Biochemist: Which surface does this minibinder cover on the chi subunit of DNA polymerase III from Ectothiorhodospiraceae?

Structural biologist: A helix, the loop after it, a short strand and a nearby acidic stretch. All structures and outcomes here are computed, so any statement about binding is a prediction from a modeled interface, not a measurement.

Biochemist: The target sequence is MAQTPRIDFYVLTTVAAAARELFCCRLTEKAYRQGYRVFILTGDKALTQALDLQLWTFRAGSFVPHATLGQADDEPVVLGEQPPRLAVDLLINLAAHCPNHWQRLSRIAEIVTQQPESLELARERFRCYRNDGAQPTYHRLAPP

The starting binder, with 93 residues, is MTKEELEKIYEKFVEEGGGEEEKEKFLKALRELAEEDLEYVRDFLSAALAENPSESLFDVVEELMEEYVGESKRVKYLLRQVKRRFKEWKKRQ

The first candidate makes the binder substitutions S46K+Q81L, in helices 3 and 5. What do the original residues touch?

Structural biologist: That is unknown, since the starting design has no reliable placement. The pair is predicted to improve binding greatly and becomes the working design. Lys46 hydrogen-bonds to the target backbone at Trp56, Arg59 and Ser62, while Leu81 rests against the target's Trp56, Phe63 and His66. An amine among backbone carbonyls and a leucine among rings both make chemical sense, though their contributions cannot be separated.

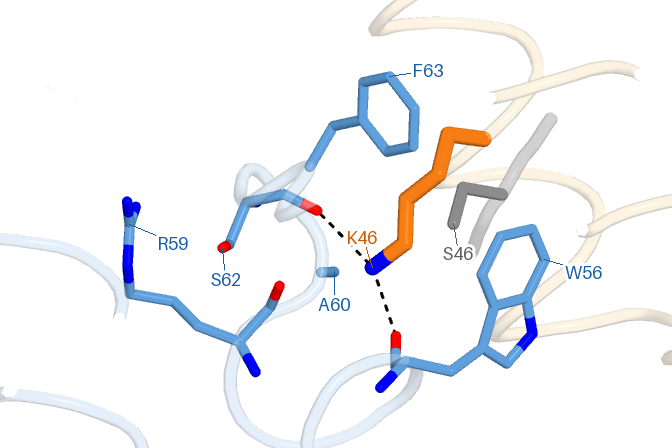
S46K near the target's Trp56, Arg59, Ala60, Ser62 and Phe63, with the old side chain gray, the new one orange and target residues blue. In every panel, a dashed line is a polar contact in that particular model; the text counts only contacts that most of the models share.

Biochemist: What about adding A50V+L78F?

Structural biologist: Ala50 only grazes the target's Trp56, and Leu78 contacts Trp56 and Phe63. This candidate is predicted to be beneficial, so the working design now carries all four substitutions. Val50 reaches the target's Trp56 and Thr57, and Phe78 keeps the leucine's partners. The larger side chains probably cover this aromatic patch more fully.

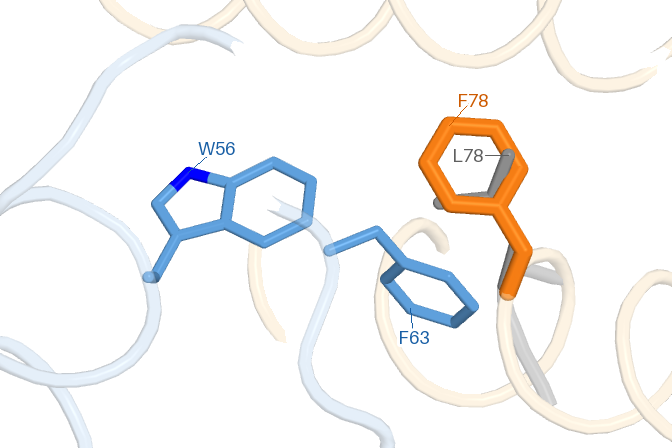
L78F with the target's Trp56 and Phe63.

Biochemist: How does Y77F+R84W fare, both in helix 5?

Structural biologist: Tyr77 lies along the target's Pro65, Asp74, Glu75 and Pro76, hydrogen-bonding to the Asp74 backbone. Arg84 forms a salt bridge with the target's Asp52 and hydrogen-bonds to Gln71 and the His66 backbone. The combination is predicted to be severely damaging and is dropped. Phe77 keeps its packing and Trp84 touches Gln71, but all those polar bonds disappear, which may explain the loss.

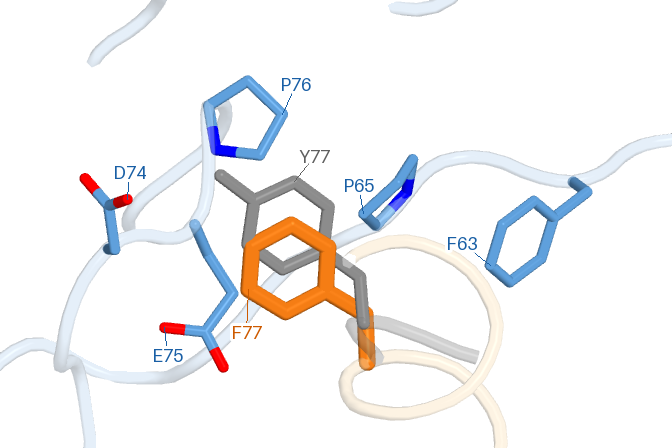
Y77F beside the target's Phe63, Pro65, Asp74, Glu75 and Pro76.

Biochemist: And replacing two acidic binder residues, with D43Y+E88L?

Structural biologist: Asp43 skims the target's Ala60, Gly61 and Phe63, while Glu88 sits near the like-charged Asp52. The pair is predicted to be neutral, and the working design stands. Tyr43 settles on the target's Gly61 and Leu88 removes the charge conflict, but the binder's Arg84 loses its salt bridge. Either these effects cancel or none matters much.

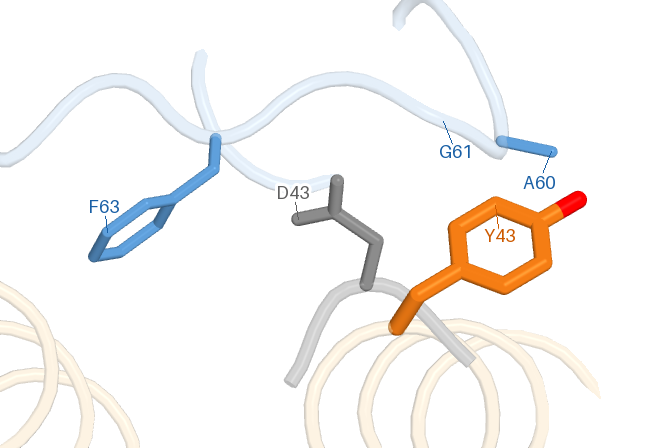
D43Y by the target's Ala60, Gly61 and Phe63.

Biochemist: What happens with F78I+R84Y?

Structural biologist: Phe78 spans the target's Trp56 and Phe63, and Arg84 links Asp52, His66 and Gln71. These substitutions are predicted to impair binding sharply and are not kept. Ile78 reaches only Phe63. Tyr84 hydrogen-bonds to Asp52 and touches Gln71, but lacks the charge and the bond to the His66 backbone. Either change could be responsible.

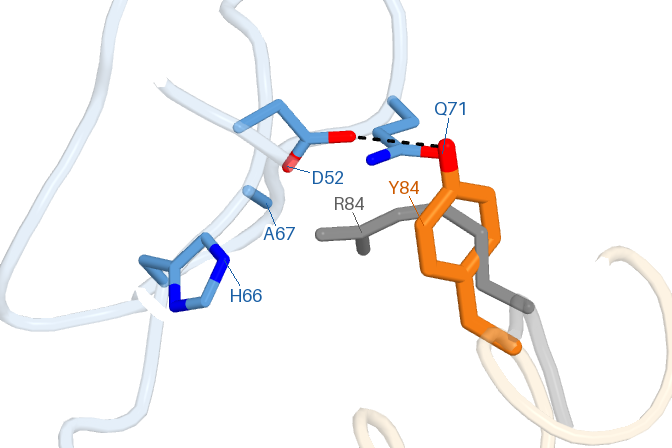
R84Y among the target's Asp52, His66, Ala67 and Gln71.

Biochemist: Over in helix 3, what does R42L+K46V do?

Structural biologist: Arg42 leans on the target's Phe63. In the working design, Lys46 bonds to the backbone of the target's Trp56, Arg59, Ala60 and Ser62. The candidate is predicted to be highly deleterious, so it is set aside. Leu42 finds no lasting partner, and Val46 touches Trp56 and Phe63 but has no side-chain donor. I suspect the lost hydrogen bonds, although Leu42 may contribute.

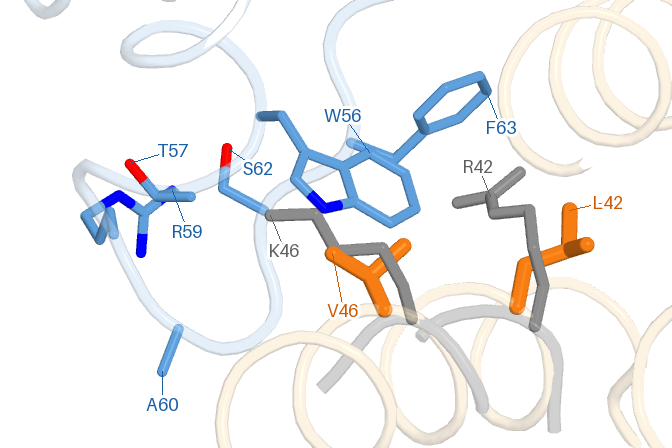
R42L+K46V with the target's Trp56, Thr57, Arg59, Ala60, Ser62 and Phe63.

Biochemist: Suppose the binder takes D43L+L81Y.

Structural biologist: Asp43 is at the fringe of the target's loop, whereas Leu81 nestles among Trp56, Phe63 and His66. Together the substitutions are predicted to be very damaging, and neither is retained. Leu43 stays peripheral, Tyr81 holds only Trp56, and the binder's Lys46 loses its bond to the target's Arg59. Tyrosine may be too bulky for the leucine's niche.

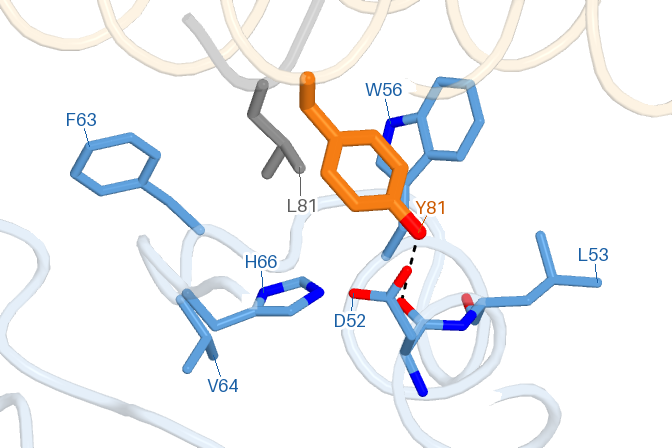
L81Y amid the target's Asp52, Leu53, Trp56, Phe63, Val64 and His66.

Biochemist: What is the prediction for R74E+F78H?

Structural biologist: The binder's Arg74 brushes the target's Tyr32 and Phe63, and Phe78 sits against Trp56 and Phe63. This pair is predicted to be tolerated, without displacing the working design. Glu74 hydrogen-bonds to Tyr32. His78 gives up Trp56 but contacts Phe63 and Pro65 and bonds to the Phe63 backbone. Another flat ring, helped by new polar bonds, can apparently stand in for phenylalanine.

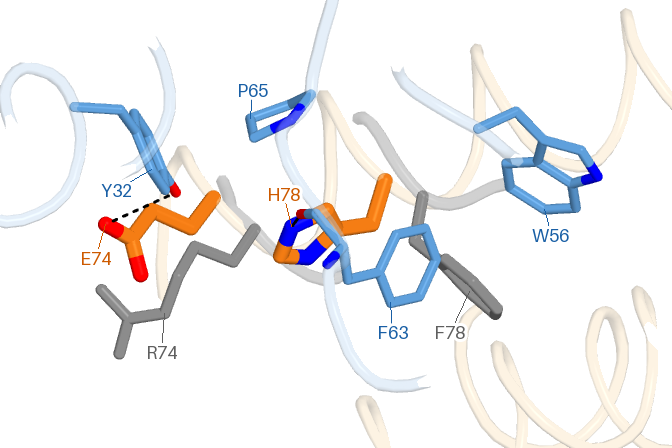
R74E+F78H with the target's Tyr32, Trp56, Phe63 and Pro65.

Biochemist: And F78L alone, restoring the original residue?

Structural biologist: It removes the ring lying against the target's Trp56 and Phe63. The reversal is predicted to impair binding, so Phe78 stays. Leu78 now touches Phe63 and Pro65 and misses Trp56. This isolates a benefit of phenylalanine, perhaps because its broad face fits the aromatic patch better.

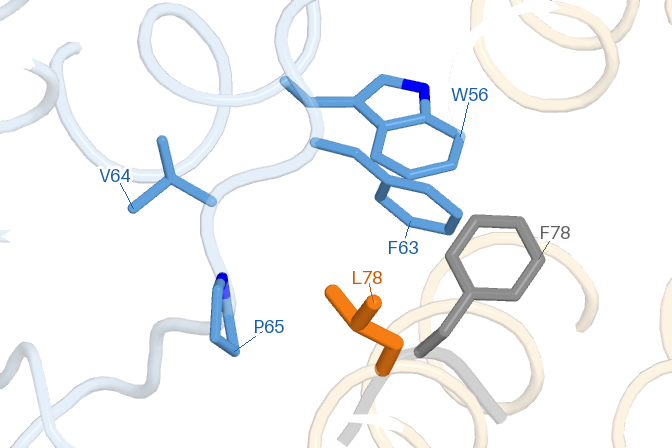
F78L near the target's Trp56, Phe63, Val64 and Pro65.

Biochemist: How about A47I+F78V?

Structural biologist: Ala47 meets the target's Ala60, and Phe78 has its two aromatic partners. The result is predicted to be strongly deleterious and is discarded. Ile47 extends to the target's Gly61 as well, while Val78 retains only Phe63. Valine probably underfills the site and, being beta-branched, suits a helix poorly, but Ile47 may share the blame.

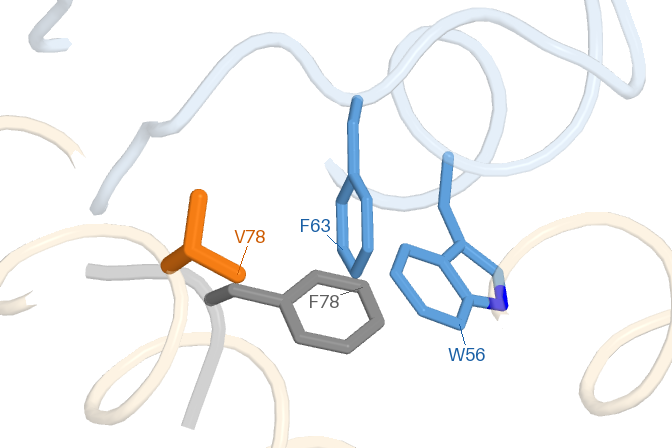
F78V facing the target's Trp56 and Phe63.

Biochemist: What does V82W do by itself?

Structural biologist: Val82, in helix 5, hardly reaches the target's Trp56. Tryptophan there is predicted to impair binding severely, so valine remains. Trp82 makes no consistent contact with the target, and the contacts do not explain so large a loss. It might disturb packing between the binder's own helices.

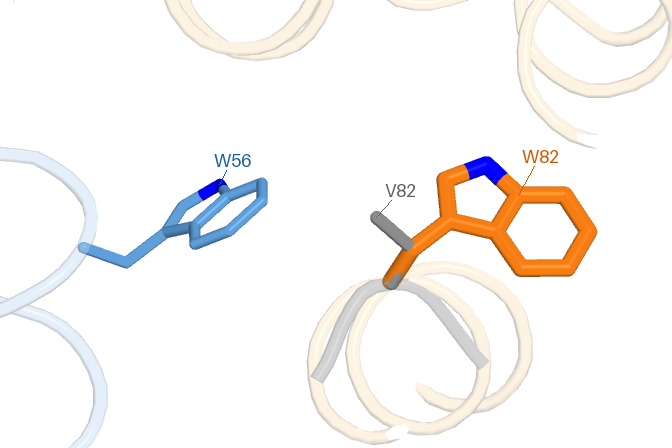
V82W and the target's Trp56.

Biochemist: What comes of K46I+R84D?

Structural biologist: Lys46 bonds to the target's backbone around the loop, and Arg84 engages Asp52, His66 and Gln71. This candidate is predicted to be heavily damaging and goes no further. It has no dependable placement, so new contacts cannot be described. Plausibly, isoleucine forfeits the hydrogen bonds while aspartate repels the target's Asp52.

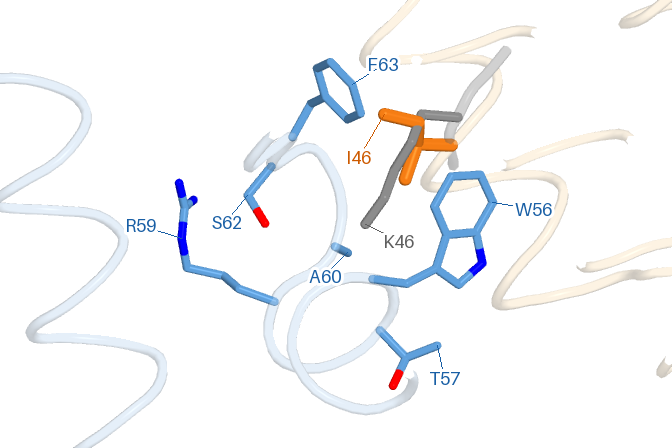
K46I with the target's Trp56, Thr57, Arg59, Ala60, Ser62 and Phe63.

Biochemist: And K46L with nothing else changed?

Structural biologist: Besides bonding to the backbone, Lys46 lies against the target's Trp56 and Ser62. Leucine is predicted to be markedly deleterious, and lysine is kept. Leu46 contacts Trp56 and Phe63 but makes none of those hydrogen bonds. Taken with the valine and isoleucine candidates, this suggests that hydrophobic packing cannot replace the amine where the target's helix ends and exposes its carbonyls.

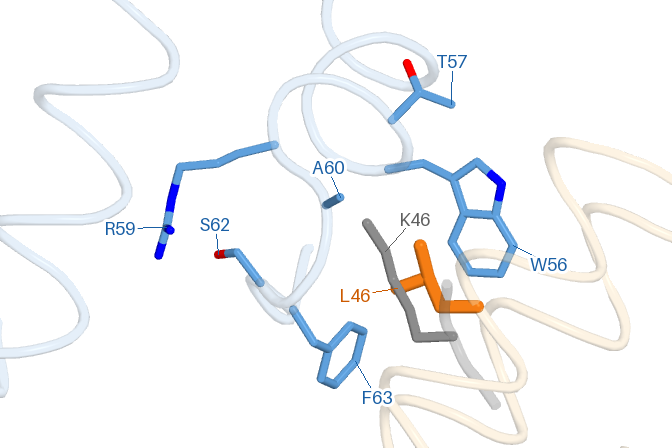
K46L beside the target's Trp56, Thr57, Arg59, Ala60, Ser62 and Phe63.

Biochemist: What about K76H+R80N, facing the acidic stretch?

Structural biologist: Lys76 pairs with the target's Asp74, while Arg80 pairs with Glu75 and bonds to the Gln71 backbone. The substitutions are predicted to be neutral, leaving the working design unchanged. His76 and Asn80 merely graze the target's Asp73 and Glu75, respectively. The lost salt bridges may be worth little because water competes for exposed charges.

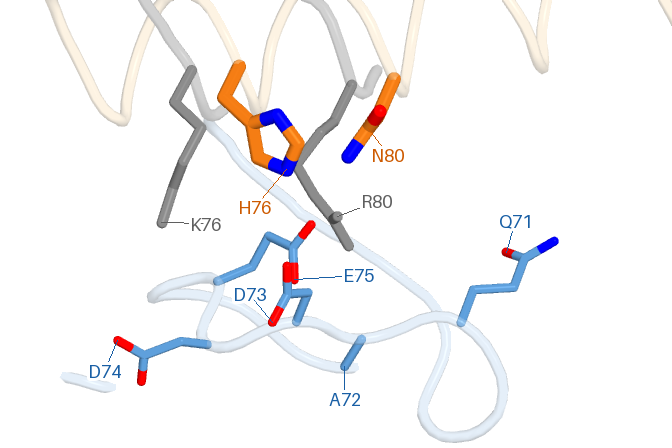
K76H+R80N along the target's Gln71, Ala72, Asp73, Asp74 and Glu75.

Biochemist: Where does L49M+R85P lead?

Structural biologist: Leu49 contacts the target's Trp56. Arg85 lies across the target's Asp52, Leu53 and Trp56, forming both a salt bridge and a backbone hydrogen bond with Asp52. The pair is predicted to impair binding greatly and is rejected. Met49 scarcely meets Trp56, and Pro85 keeps only that ring. Proline removes the charge and probably distorts helix 5, consistent with the binder's Arg84 also losing contacts, though Met49 may add to the cost.

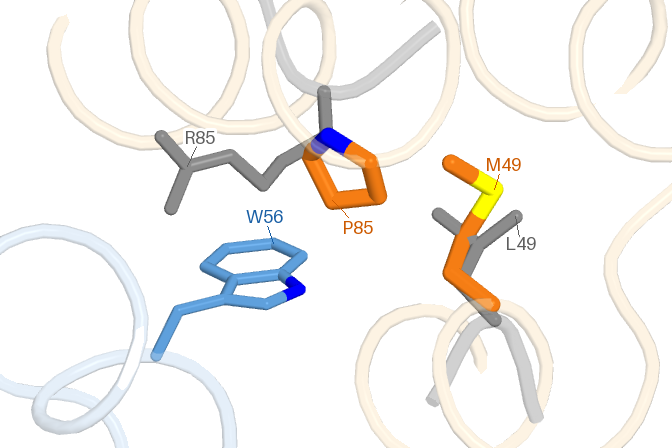
L49M+R85P near the target's Trp56, with the old binder laid onto the new pose.

Biochemist: How does F78A compare with the working design?

Structural biologist: It trims the ring touching the target's Trp56 and Phe63 to a methyl group. That is predicted to be damaging, and Phe78 is retained. Ala78 contacts just Phe63. The binder's Lys46 and Met65 gain contact with that same residue, but seemingly cannot make up for the missing ring.

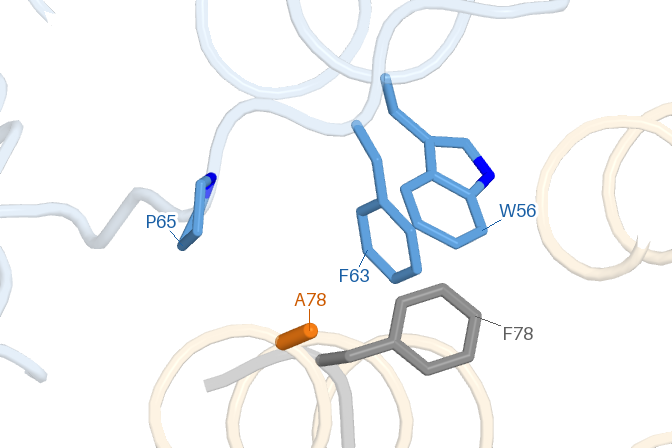
F78A with the target's Trp56, Phe63 and Pro65.

Biochemist: And K73R+L81G?

Structural biologist: Lys73 only just reaches the target's Asp74, and Leu81 sits among Trp56, Phe63 and His66. The candidate is predicted to be deleterious and is not adopted. Arg73 has no stable partner, Gly81 barely approaches Trp56, and the binder's Leu49 and Val50 also lose that tryptophan. Glycine likely leaves a gap that loosens the surrounding packing, although it is not examined alone.

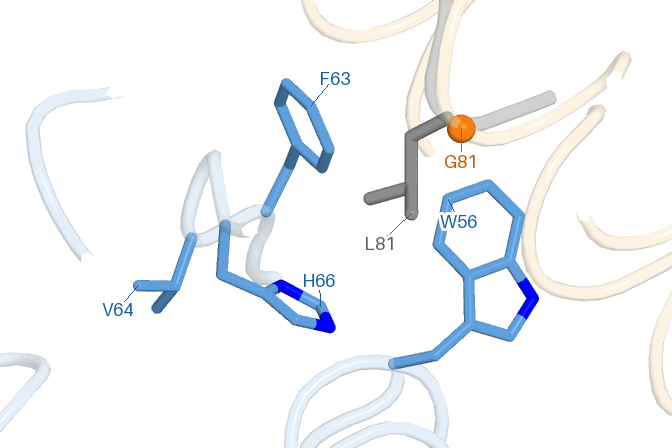
L81G near the target's Trp56, Phe63, Val64 and His66.

Biochemist: What does Y77L do?

Structural biologist: Tyr77 covers the target's Pro65, Asp74, Glu75 and Pro76, with its hydrogen bond to the Asp74 backbone. Leucine is predicted to be advantageous and joins the working design. Leu77 touches only Pro65 and Glu75, while the binder's Lys46 and Val50 gain contact with the target's Ala60. The contacts give no clear explanation, but a smaller side chain may let the binder seat better. The tyrosine's hydrogen bond appears dispensable, which points toward Trp84 as the problem in Y77F+R84W.

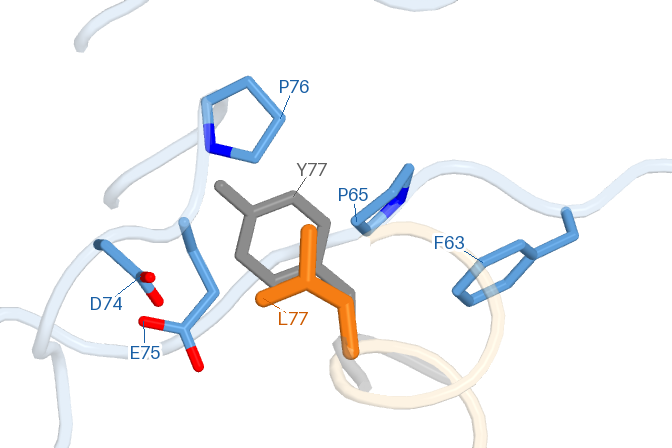
Y77L beside the target's Phe63, Pro65, Asp74, Glu75 and Pro76.

Biochemist: Which design is best overall?

Structural biologist: The one with S46K+A50V+Y77L+L78F+Q81L. It is predicted to improve binding greatly over the start, and its interface is modeled with confidence. Its sequence is MTKEELEKIYEKFVEEGGGEEEKEKFLKALRELAEEDLEYVRDFLKAALVENPSESLFDVVEELMEEYVGESKRVKLFLRLVKRRFKEWKKRQ

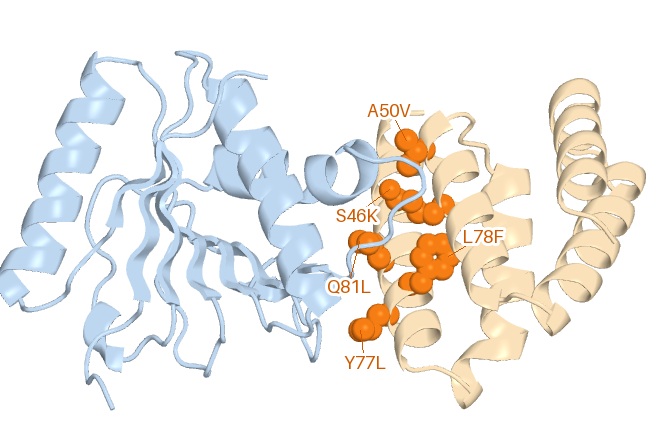
The whole final complex, with the target pale blue, the binder pale orange and side chains that differ from the start as orange spheres.

Biochemist: So what does this target want from a binder?

Structural biologist: The predictions favor lysine at binder position 46, bonding to the target backbone at Trp56, Arg59, Ala60 and Ser62. They favor a hydrophobic cluster around the target's Trp56 and Phe63, with a flat ring at binder position 78, preferably phenylalanine, and leucine at 77. Leu81, Leu49 and Val50 complete that cluster, while Arg84 and Arg85 supply polar bonds around the target's Asp52 and His66, though the evidence for these five comes from paired substitutions. Binder positions 76 and 80 look permissive, as do 43, 74 and 88 in the neutral pairs.

The predictions argue against aliphatic residues at 46 or 78 and tryptophan at 82. With less certainty, they also disfavor tyrosine or glycine at 81, aromatic or acidic residues at 84, and proline at 85.